User: How does this antibody Fv sit on the SEA domain of mouse uromodulin-like 1?

Target: DAQVFQVTIRIMDRNLTEQILDCSSGEFWNFSRQLFHEVQNSFPQAISDLYRQGRLRMQIVSLQAGSLVVTLRLTLQDPDFSVGVHTLTPMLPVLSVSNVFQVDQQRTFVQDWDE

Starting design: VH: QVQLQQSGPRLVRPSQTLSLTCAISGDSVSSTGASWSWIRQSPSRGLEWLGRTFYFDKWRDDYAVSVKSRITVNPDTSRNQFTLQLNSVTPEDTALYYCARLEGFFYWSGSYFDYWGQGTLVTVSS VL: QSALTQPASVSGSPGQSITISCTGTSSDVVGFEAVSWYQQHPDKAPKVLLYEVSIRPSGVSSRFSGSKSGNTASLTISGLQAEDQADYHCSSDISPTNSVFGGGTKLTVL

Model: Everything said here about structures and binding is computed rather than measured. Numbering is sequential along each chain.

CDR-H3 is central: VH Y107 and S109 pair backbones with target I60 and M58, while VH E103 forms a salt bridge with target R57. CDR-H2 meets target D22 and C23, CDR-L3 covers target S24, S25 and W29, and CDR-L2 reaches target Y51. This design is the first reference.

User: What does VH R60→L do?

Model: VH R60, in CDR-H2, forms a salt bridge with target D22 and rests against C23. The mutant ranks about the same, so the reference stays. Leucine only grazes target C23, while VL gains contacts with target R33 and H37. The bridge seems dispensable or compensated.

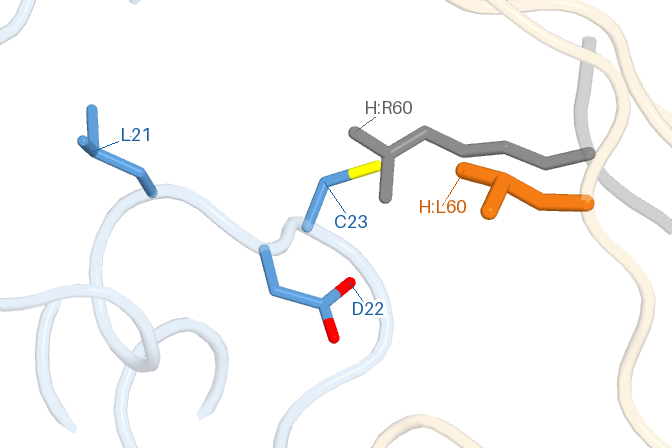
VH R60→L near target L21, D22 and C23, with the old side chain gray, the new one orange and the target blue. Each close-up shows one of several predicted models, with close polar atoms joined by dashes; the description keeps to bonds found in a majority of the models.

User: And VH S31→N/F106→P?

Model: VH S31, in CDR-H1, has no stable contact; VH F106, in CDR-H3, touches target C23 and has a backbone hydrogen bond to R33. The pair is expected to enhance affinity greatly and becomes the reference. VH N31 still lacks a steady partner, while P106 keeps both contacts and adds target F28. Proline may stiffen the loop in a suitable shape, but neither mutation can be credited alone.

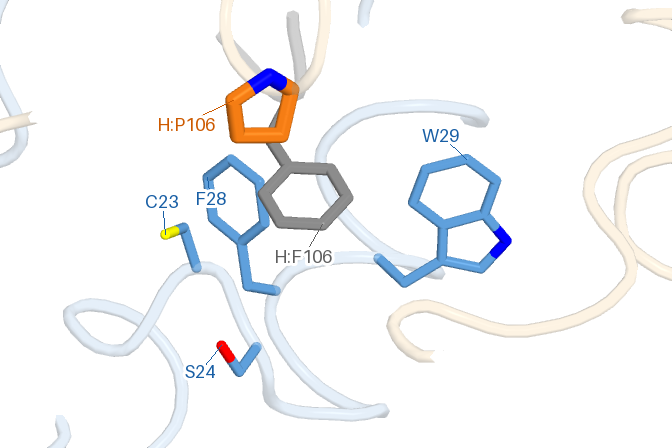
VH F106→P beside target C23, S24, F28 and W29.

User: What about VH W108→V/VL E52→L?

Model: VH W108, in CDR-H3, lies against target strand residues R57 and Q59; VL E52, in CDR-L2, hydrogen-bonds to target Y51. This mutant ranks far worse and is dropped. It has no reliable pose, so losing the broad ring or the polar contact are only possible causes.

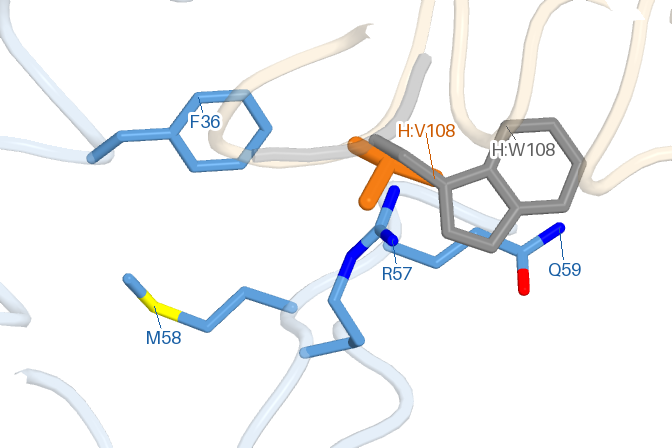
VH W108→V with target F36, R57, M58 and Q59.

User: And VH W108→F alone?

Model: This shrinks the aromatic group over target R57 and Q59. The predicted effect is strongly negative, and the reference stands. The pose is uncertain, but tryptophan's size or ring nitrogen may matter.

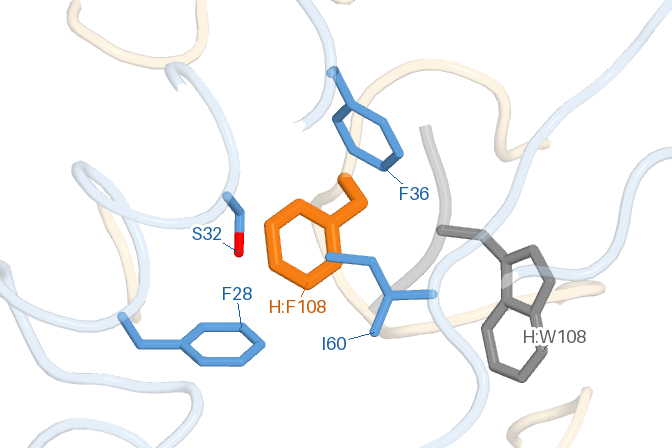
VH W108→F with target F28, S32, F36 and I60, the old binder overlaid on the new pose.

User: How does VL I55→Q fare?

Model: VL I55, in CDR-L2, leans on target helix residues Y51 and R52. The mutation is expected to reduce affinity sharply and is discarded. Glutamine touches the same residues, but contacts shift elsewhere, including new VH contacts with target Y51 and R57. A polar amide may suit this patch less than isoleucine does.

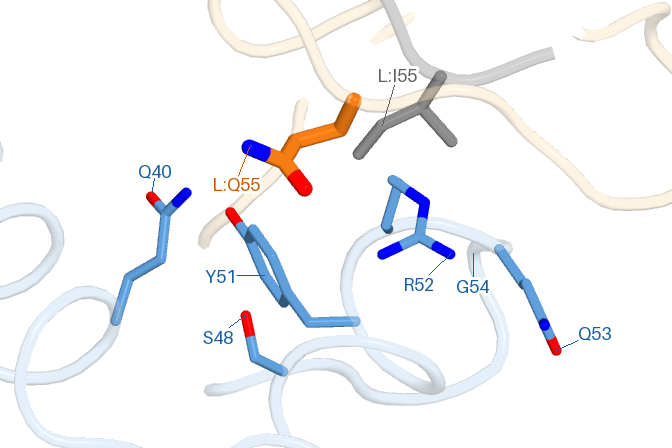
VL I55→Q near target Y51, R52 and their neighbours.

User: What happens with VH G104→S?

Model: VH G104, in CDR-H3, just brushes target R57. The mutant ranks far worse, so glycine stays. Serine gains a hydrogen bond to target R57, but VH R60 leaves target D22 and C23, and VH D62 approaches the like-charged target D22. Adding a side chain perhaps distorts the loop and shifts the fit.

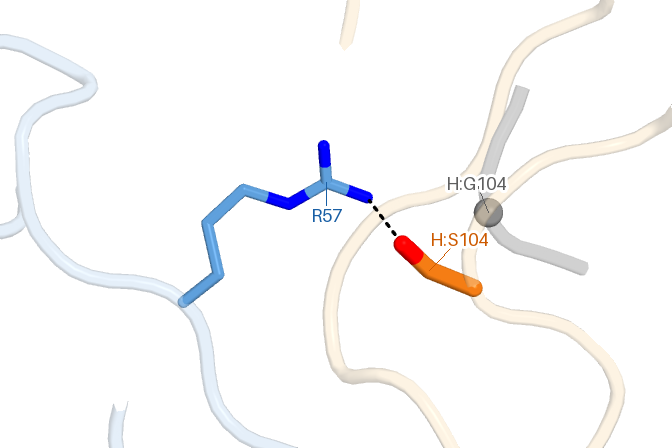
VH G104→S beside target R57.

User: And VH R60→N/VL S54→E?

Model: VH R60 contacts target D22 and C23, while VL S54, in CDR-L2, hardly reaches target R52. The predicted effect is neutral, leaving the reference unchanged. The salt bridge to target D22 goes, VL E54 makes one with target R52, and VL V30 gains contacts. Gains and losses may cancel, or all may be minor.

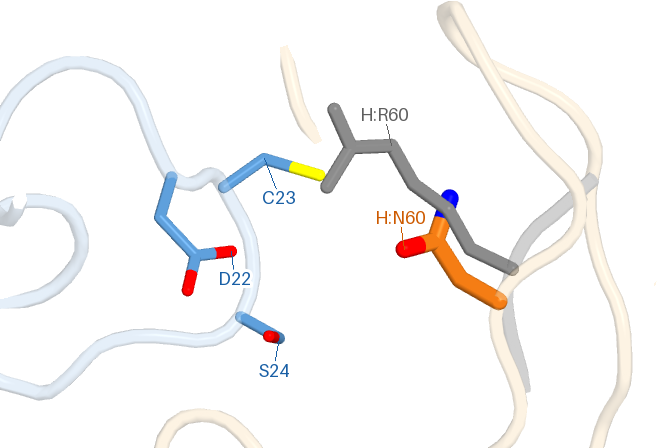
VH R60→N near target D22, C23 and S24.

User: What does VL D93→Q change?

Model: VL D93, in CDR-L3, sits against target helix residue W29. Ranking slightly better, this mutant becomes the reference. Glutamine keeps that contact, while VH P106 loses its backbone hydrogen bond to target R33. A neutral amide may be easier to place against tryptophan than a charge.

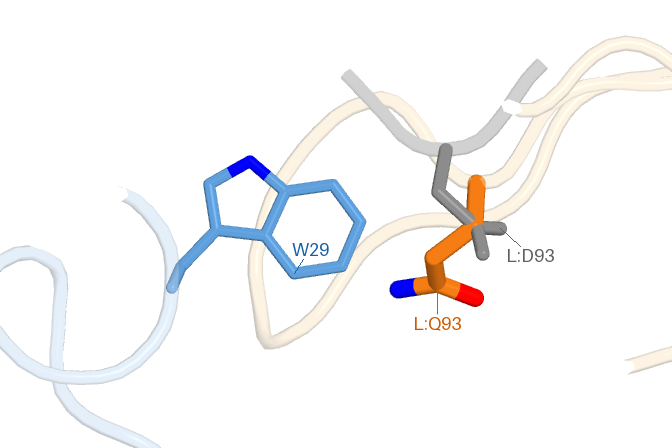
VL D93→Q beside target W29.

User: How about VL P96→A?

Model: VL P96, also in CDR-L3, touches target S24, S25 and W29. The predicted effect is slightly positive, and the mutation joins the reference. Alanine has the same partners, so the contacts do not explain the gain.

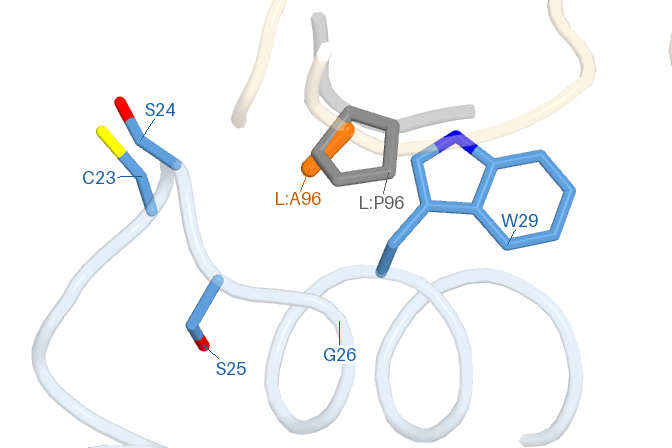
VL P96→A with target C23, S24, S25, G26 and W29.

User: And VH E103→Q?

Model: VH E103 makes the CDR-H3 salt bridge to target R57. Predicted affinity is about unchanged, and the reference is kept. A backbone hydrogen bond to R57 replaces the bridge, and VL E33 takes over from VL E52 in pairing with target R33. The charge at VH 103 appears optional.

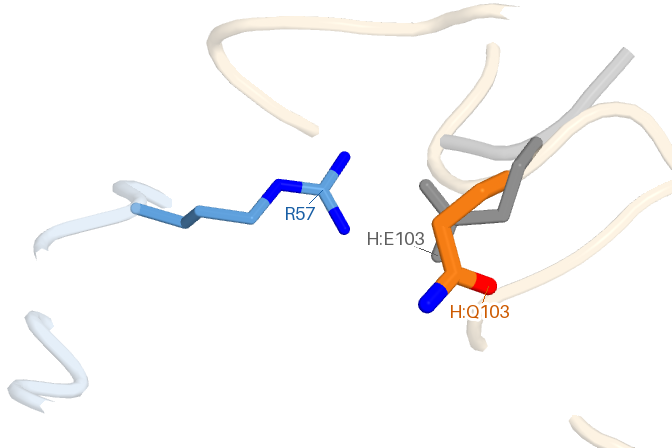
VH E103→Q beside target R57.

User: What comes of VH Y107→F?

Model: VH Y107 nestles against target C23, F28 and I60, pairing backbones with I60. The mutant ranks about level and is not adopted. Phenylalanine loses the packing against I60 but keeps the backbone bond and the other ring contacts, suggesting that the hydroxyl adds little.

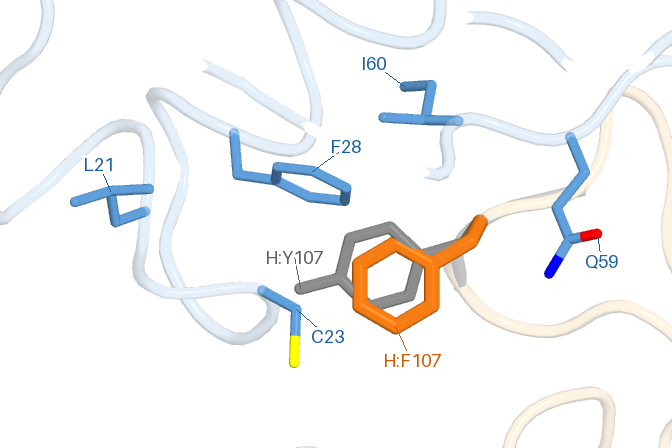
VH Y107→F among target L21, C23, F28, Q59 and I60.

User: What about VH E103→N/VL A96→I?

Model: VH E103 pairs with target R57, and VL A96 meets target S24, S25 and W29. Together these mutations are expected to reduce affinity greatly, so neither is kept. No dependable pose emerges. Since VH E103→Q is tolerated, charge loss alone is an unlikely cause; the shorter asparagine, the branched isoleucine or both could be responsible.

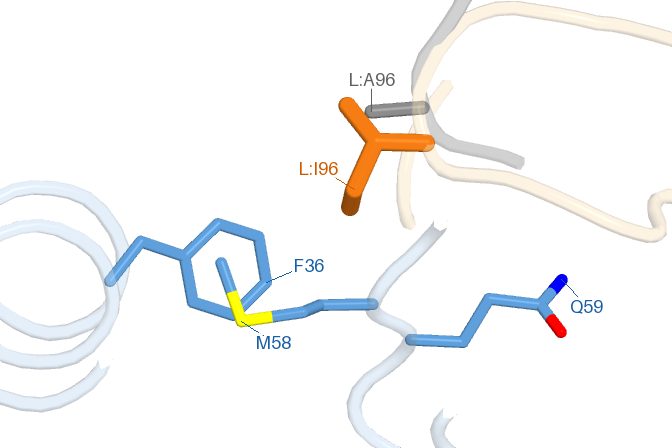
VL A96→I with target F36, M58 and Q59, the old binder overlaid on the new pose.

User: And VL S95→I?

Model: VL S95, in CDR-L3, lightly touches target W29. The predicted effect is strongly negative, and serine remains. The mutant cannot be placed with confidence; a bulky nonpolar side chain might disturb the loop.

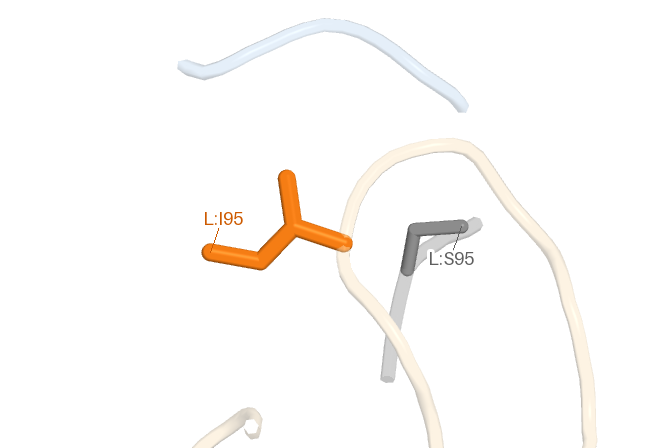
VL S95→I, the old binder overlaid on the new pose, with no target residue near enough to draw.

User: How does VH S109→K/VL I94→M fare?

Model: VH S109 fits against target F36 and M58, hydrogen-bonding to the M58 backbone through both its own backbone and its hydroxyl. VL I94, in CDR-L3, skims target W29. The pair ranks far worse and is set aside. Its pose is unresolved. Lysine plausibly crowds the serine's site, but the methionine could also contribute.

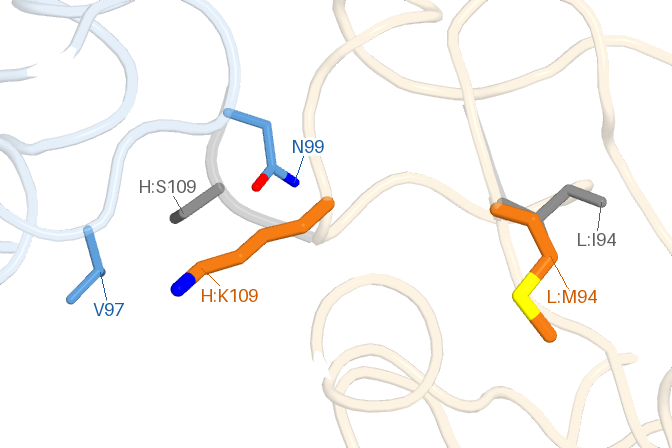
VH S109→K/VL I94→M with target V97 and N99, the old binder overlaid on the new pose.

User: Which design ranks best overall?

Model: The one carrying VH S31→N/F106→P and VL D93→Q/P96→A. It ranks far better than the start, with a confidently predicted interface.

Final design: VH: QVQLQQSGPRLVRPSQTLSLTCAISGDSVSNTGASWSWIRQSPSRGLEWLGRTFYFDKWRDDYAVSVKSRITVNPDTSRNQFTLQLNSVTPEDTALYYCARLEGFPYWSGSYFDYWGQGTLVTVSS VL: QSALTQPASVSGSPGQSITISCTGTSSDVVGFEAVSWYQQHPDKAPKVLLYEVSIRPSGVSSRFSGSKSGNTASLTISGLQAEDQADYHCSSQISATNSVFGGGTKLTVL

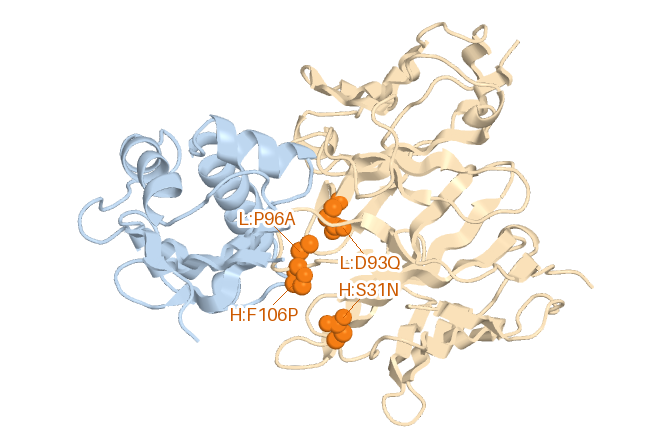
The final complex, target pale blue and binder pale orange, with side chains that differ from the start as orange spheres.

User: What does this target want from a binder?

Model: The predictions favor a CDR-H3 paired with the target strand from R57 to I60: tyrosine or phenylalanine at VH 107, tryptophan at 108, glycine at 104 and probably a small serine at 109. They also favor VH P106 together with VH N31. Around this core, they prefer nonpolar VL I55 against target Y51 and R52 and, slightly, neutral VL Q93 and small VL A96 against target W29.

The salt bridges from VH R60 and E103 look replaceable. The predictions argue against shrinking VH W108, enlarging VH G104, making VL I55 polar or adding bulk at VL S95 and, less certainly, against large side chains at VH 109 or VL 96.